# Nanobody substitutions against Arabidopsis glutaredoxin-C13

The target is glutaredoxin-C13 from Arabidopsis thaliana: MDKVMRMSSEKGVVIFTKSSCCLCYAVQILFRDLRVQPTIHEIDNDPDCREIEKALLRLGCSTAVPAVFVGGKLVGSTNEVMSLHLSGSLVPLIKPYQSILY

The starting nanobody, numbered sequentially along its chain: DVQLQESGGGLVQAGGSLRLSCAASGSVSSLFSIGWWRQAPGKEREFVARILLAKVTTLADSVKGRFTISIDSAENTLALQMNRLKPEDTAVYYCFAQDDGNYWGQGTQVTVSS

Here is the predicted structure of the unmutated complex.
């Protein structure tokens, strides 16, 4: 739990991923199209991978990856991110972290 | 700071229903997220359901189809409607809110008898 809280508290958008996860890639593309460069934590080779997955599910992710945090707060997995985007609420949430030059 | 108070817990027979409420000191609709976690004896606290930005709901797989989460704007409360209750749903249910920090209620006991 403490490790996930530290990893997710980084500034901006933080995404926990696995290398084999197609939806993780789709979510990364979405944020880059919205002019945000996310911090990526690829957990495949982390010795704590299983504990990280359990912690993400306990925090309220519908799937362990992708797990998206904005400003240290859990947004959720693919479904939550996409629902928030389609409702028009994602862009205002990430606006403080958008690159002016991107 | 956000203060949270749960209500509506109690004893119910398996197959029955309960409705939990959580009152917040500020506007429930203005919170980043608000939801329910539960803790059974000898187990870790586990996610049940939440609403993100008063719009996007997520439910744990173990409760999908049985529980419904909603915000009552008129009463300024978060509700959890629990149907088809099972003995495995027995736990202390906590309201949790996230905004400028993380805030927990004191919990309400739900006991489902077989």

All structures here are computed models, and all binding outcomes are predictions drawn from them, not measurements.

## 1. R50->P

The R50->P variant binds better than the starting nanobody: agree or disagree? Disagree; it is predicted to bind far worse. In CDR2, R50 hydrogen-bonds to the backbone of the target's strand residues L74 and V75. Proline cannot donate such bonds, and the variant finds no reliable placement.

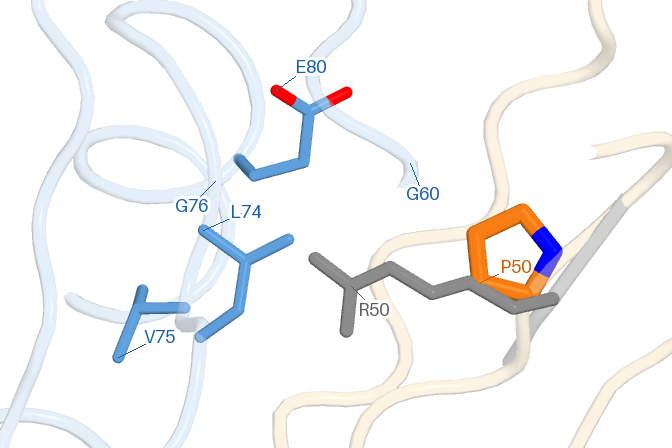
R50->P laid onto the starting pose near target G60, L74 and V75, with the old side chain gray, the new one orange and target residues blue. Here and below, any dashes link polar atoms that lie close in one sampled model; the discussion ignores those that don't recur across predictions.

## 2. Q98->E

Does Q98->E gain or lose affinity? Neither; predicted affinity is about the same. Both CDR3 side chains rest against target K73, and binder D99 adds a backbone hydrogen bond to that lysine. The new negative charge forms no salt bridge.

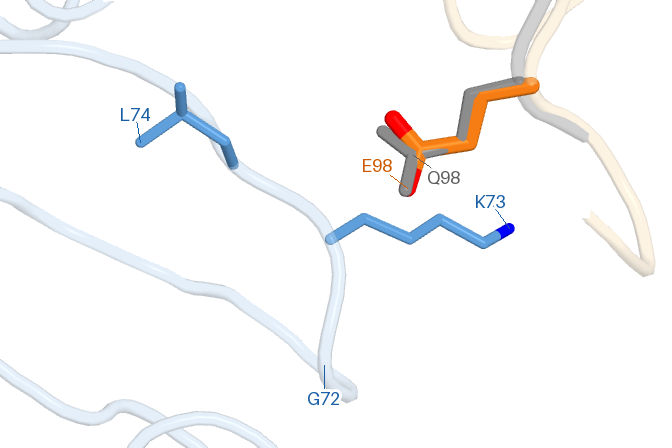
Q98->E beside target G72, K73 and L74.

## 3. K55->I

Suppose we introduce K55->I: what happens to binding? It is expected to stay put. In CDR2, lysine hydrogen-bonds to target S89, whereas isoleucine only grazes S87 and S89. That bond appears dispensable.

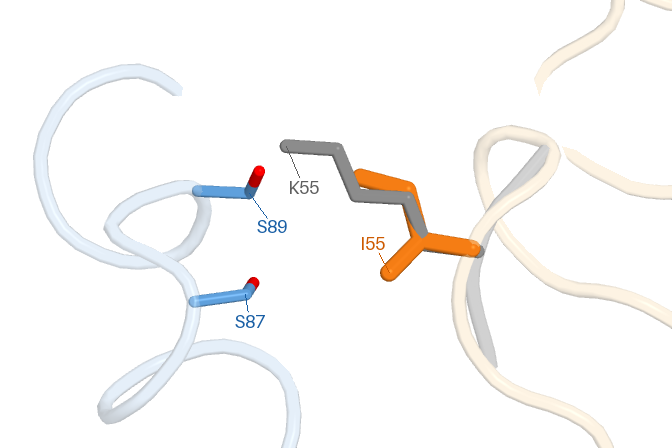
K55->I beside target S87 and S89.

## 4. D99->Y

Would you agree that D99->Y makes a better binder? The prediction is about equal. Aspartate and tyrosine alike merely brush target K73 from CDR3, so the ring has little to engage. Framework F47 gains contact with target R58, without evident benefit.

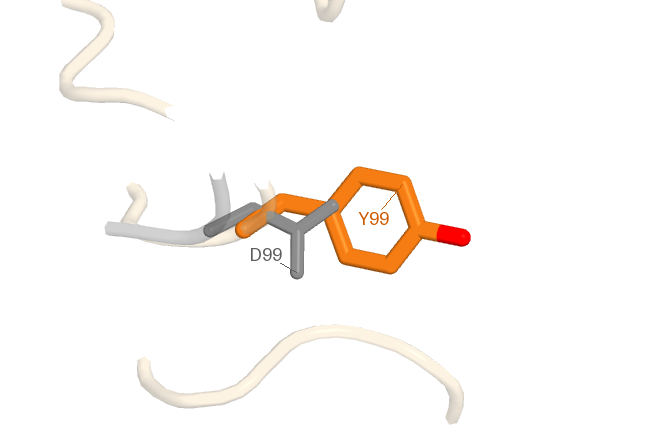
D99->Y, with no target residue close enough to be drawn.

## 5. R50->Y

Is affinity gained or lost with R50->Y? Predicted affinity falls sharply against the starting design, still the best so far. Tyrosine lies against target G60 and bonds to the V75 backbone, but the L74 bond disappears, and binder L53 leaves target L84. A rigid ring with one hydroxyl seems a poor replacement for arginine's several donors.

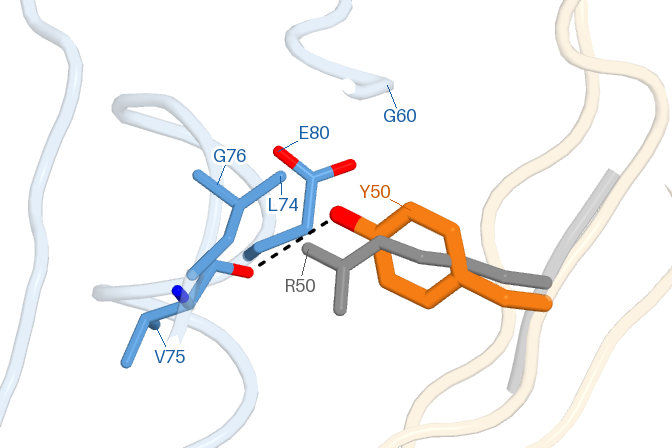
R50->Y near target G60, L74 and V75.

## 6. R50->L

What happens if we try R50->L? Modelled binding decreases greatly, and no dependable pose emerges. Leucine is shorter than arginine and has no side-chain donors, so it presumably leaves the backbone of target L74 and V75 without a partner.

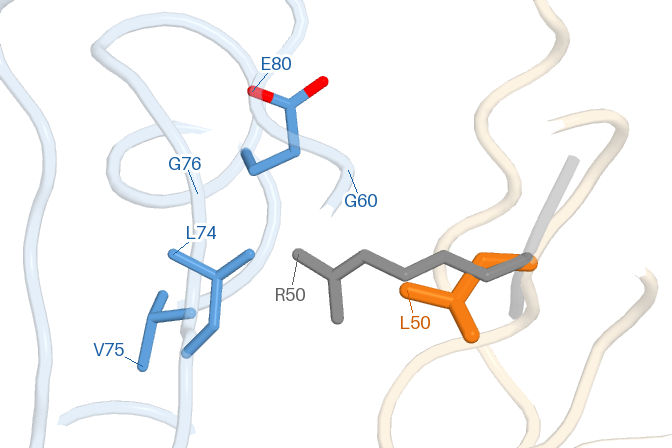
R50->L near target G60, L74 and V75.

## 7. L52->F

L52->F improves binding: true or false? False; predicted binding is far worse. This CDR2 leucine nestles against target V75 and L84, between strand and helix. Phenylalanine is also hydrophobic but may be too bulky, though the model places this variant too uncertainly to show why.

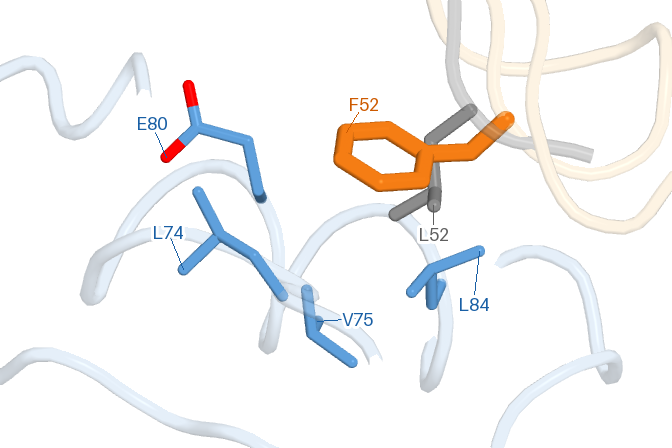
L52->F near target V75, E80 and L84.

## 8. K55->G

Does K55->G raise or lower affinity? It lowers computed affinity. Glycine loses the bond to target S89 and makes no lasting contact, while binder L52 trades target L84 for E80. Since isoleucine manages without that bond, the likelier cause is a looser CDR2 loop.

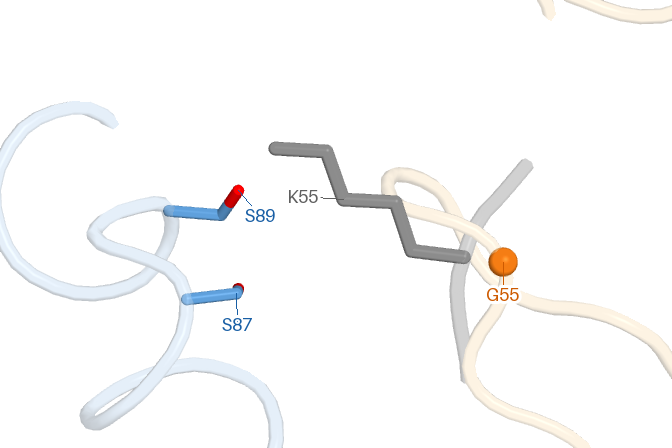
K55->G beside target S87 and S89.

## 9. K55->F

And if we introduce K55->F? Predicted binding holds roughly steady. The ring replaces the S89 hydrogen bond with packing against target L84, S87 and S89, while binder L53 loses its hold on L84. Gain and loss may cancel.

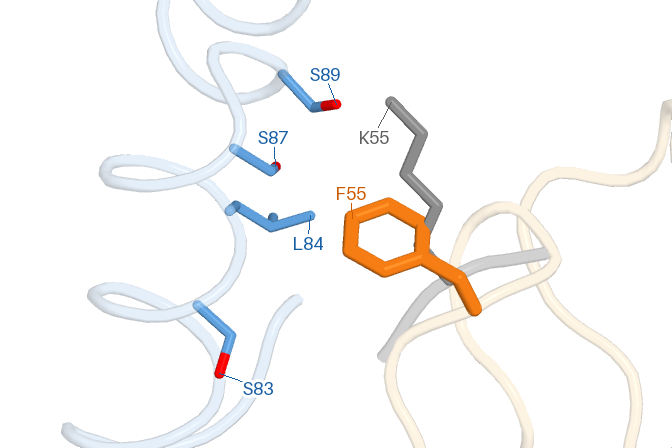
K55->F beside target L84, S87 and S89.

## 10. F32->W

The F32->W variant is a better binder: agree or disagree? Agree; it is predicted to bind better and becomes the best design so far. In CDR1, phenylalanine lies against target K73, L74 and L93. Tryptophan keeps these, adds V75 and hydrogen-bonds to the L74 backbone.

Binder R50 exchanges its L74 backbone bond for one to target G60, and binder L53 reaches target L93. The indole probably suits this site because it offers both a broad hydrophobic face and an NH donor.

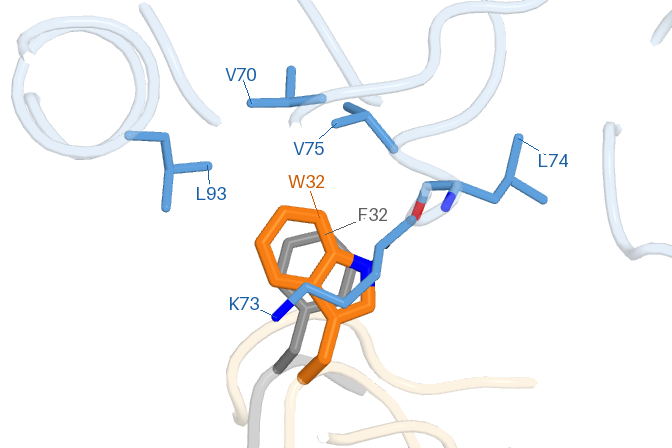
F32->W among target K73, L74, V75 and L93.

## 11. L53->G

With W32 in place, does L53->G gain or lose affinity? It loses a great deal in the prediction. This CDR2 leucine covers the target's helical L84 and L93, and glycine keeps no stable contact. Binder R50 also loses its bond to target G60. W32 picks up target V70, apparently too little to offset the uncovered hydrophobic patch.

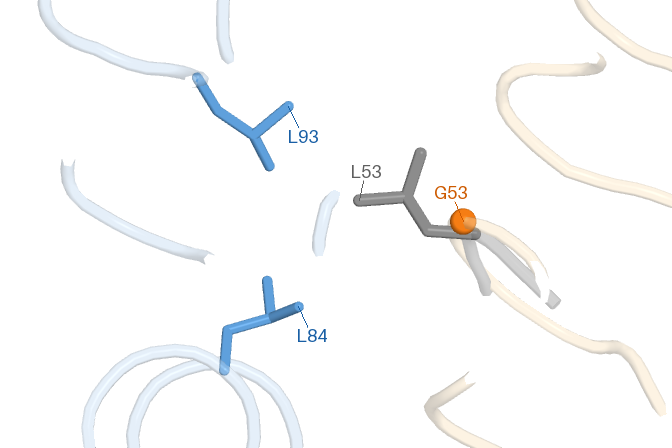
L53->G beside target L84 and L93.

## 12. R50->H

What does R50->H do to the W32 design? Predicted binding decreases. Arginine here bonds to the backbone of target G60 and V75 and leans on L74; histidine only rests on G60. Binder L53 loses target L84, although D99 gains a backbone bond to target K73. Histidine can donate hydrogen bonds but probably lacks the reach.

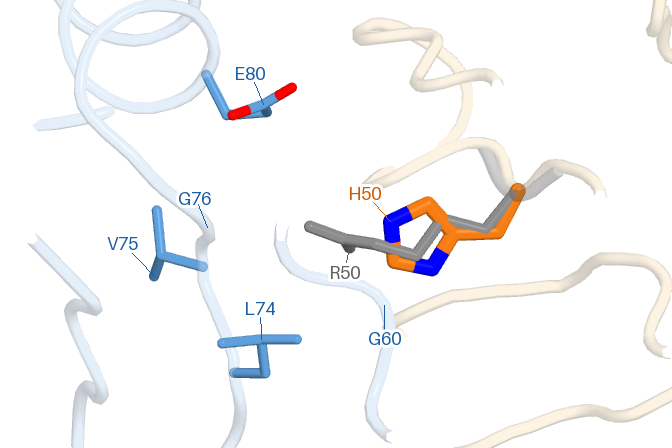
R50->H near target G60, L74 and V75.

## 13. T58->I

Would you agree that T58->I outdoes the W32 design? Yes; modelled binding is better, making this the best design so far. The binder's CDR2 threonine sits against target S62 and E80 and hydrogen-bonds to E80. Isoleucine gives up the bond but keeps both neighbours, and binder R50 now also presses on target G60. A larger nonpolar side chain with threonine's branching may fill the space better.

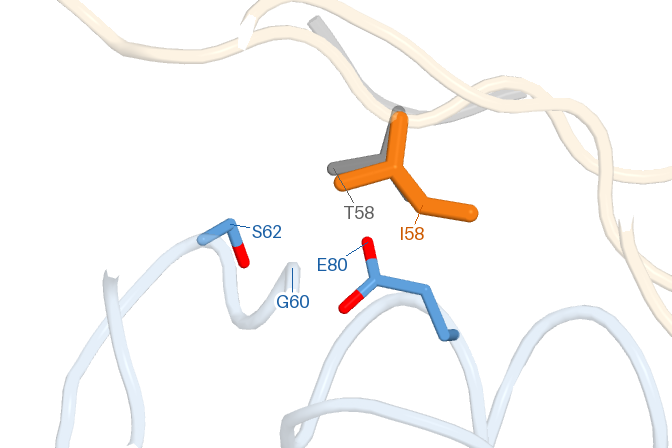
T58->I near target G60, S62 and E80.

## 14. W32->F

With I58 carried forward, is affinity gained or lost by W32->F? Predicted affinity is lost. Phenylalanine still meets target K73, L74, V75 and L93, but the L74 backbone bond goes, as does binder L53's contact with L93. This reversal suggests that tryptophan offers more than aromatic packing alone.

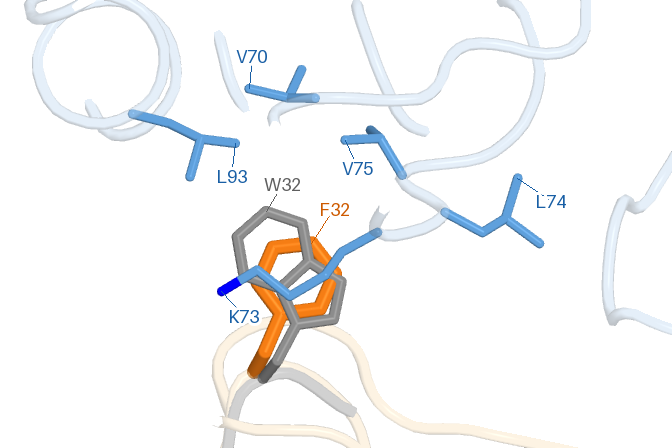
W32->F among target K73, L74, V75 and L93.

## 15. I58->L

Suppose we make I58->L: what happens? Binding is expected to decrease. Leucine keeps target S62 and E80 and adds C61, while binder F47 loses target R58. These isomers are similarly hydrophobic, so shape probably matters, with isoleucine's branch nearer the backbone fitting better.

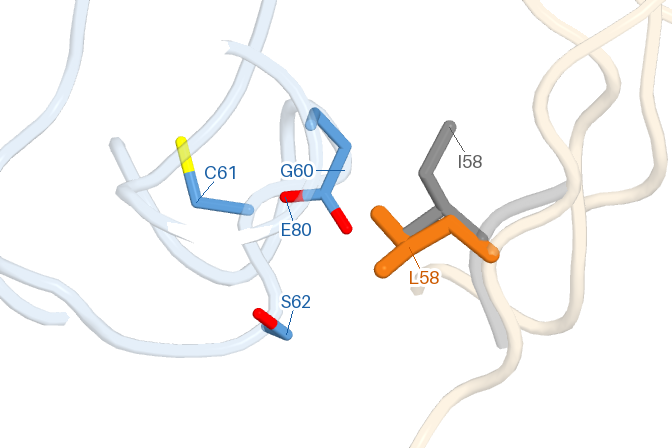
I58->L near target C61, S62 and E80.

## 16. R50->Y

In the design carrying W32 and I58, R50->Y improves binding: agree or disagree? Disagree; it is predicted to bind far worse. Arginine bonds to the backbone of target G60 and V75 while packing against G60 and L74. With tyrosine the model settles on no trustworthy pose, so the substitutions elsewhere do not seem to free the design from needing arginine.

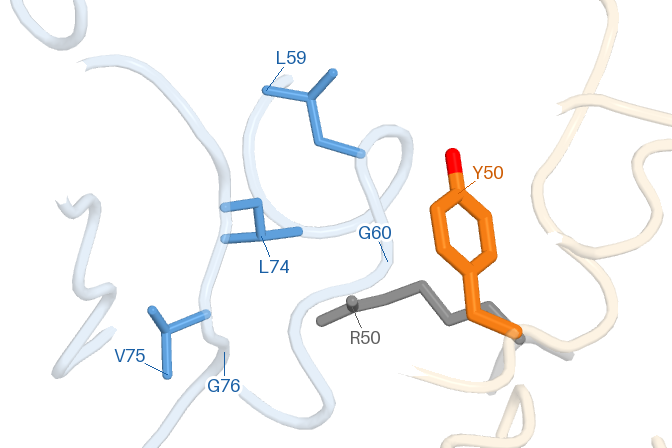
R50->Y near target G60, L74 and V75.

## What the predictions favor

The best design overall carries F32->W and T58->I. It is predicted to bind far better than the start, with a confidently modelled interface.

Its sequence is: DVQLQESGGGLVQAGGSLRLSCAASGSVSSLWSIGWWRQAPGKEREFVARILLAKVTILADSVKGRFTISIDSAENTLALQMNRLKPEDTAVYYCFAQDDGNYWGQGTQVTVSS

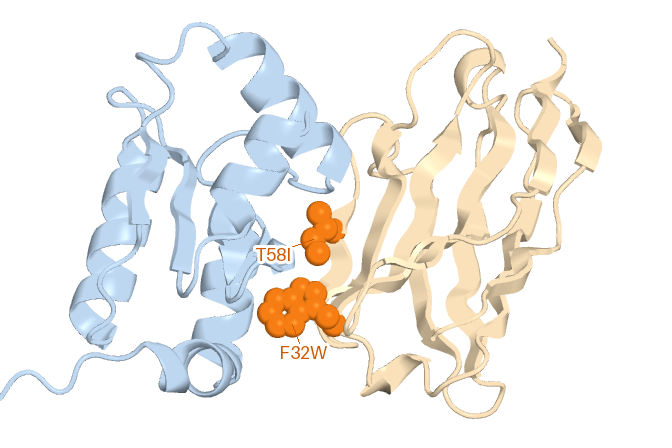
The final complex, with the target pale blue, the binder pale orange and the substituted side chains W32 and I58 as orange spheres.

The predictions favor a binder that offers hydrogen bonds to this target's exposed backbone and fits its hydrophobic surface closely. Binder position 50 wants arginine, spanning the target's G60 loop and V75 strand. Position 32 prefers tryptophan, which covers target K73, L74, V75 and L93 while bonding to L74. Leucines at 52 and 53 cover target V75, L84 and L93, and position 58 prefers isoleucine against target S62 and E80.

Framework residues W37, E44 and F47 gather around target R58, with E44 forming a salt bridge, and binder V56 lies on the target's E80, S83 and L84. These positions are never varied, so their preferences remain open.

Position 55 accepts lysine, isoleucine or phenylalanine, and the CDR3 substitutions at 98 and 99 make little predicted difference. The models argue against proline, leucine, tyrosine or histidine at 50, phenylalanine at 52, leucine in place of I58, and glycine at 53 or 55.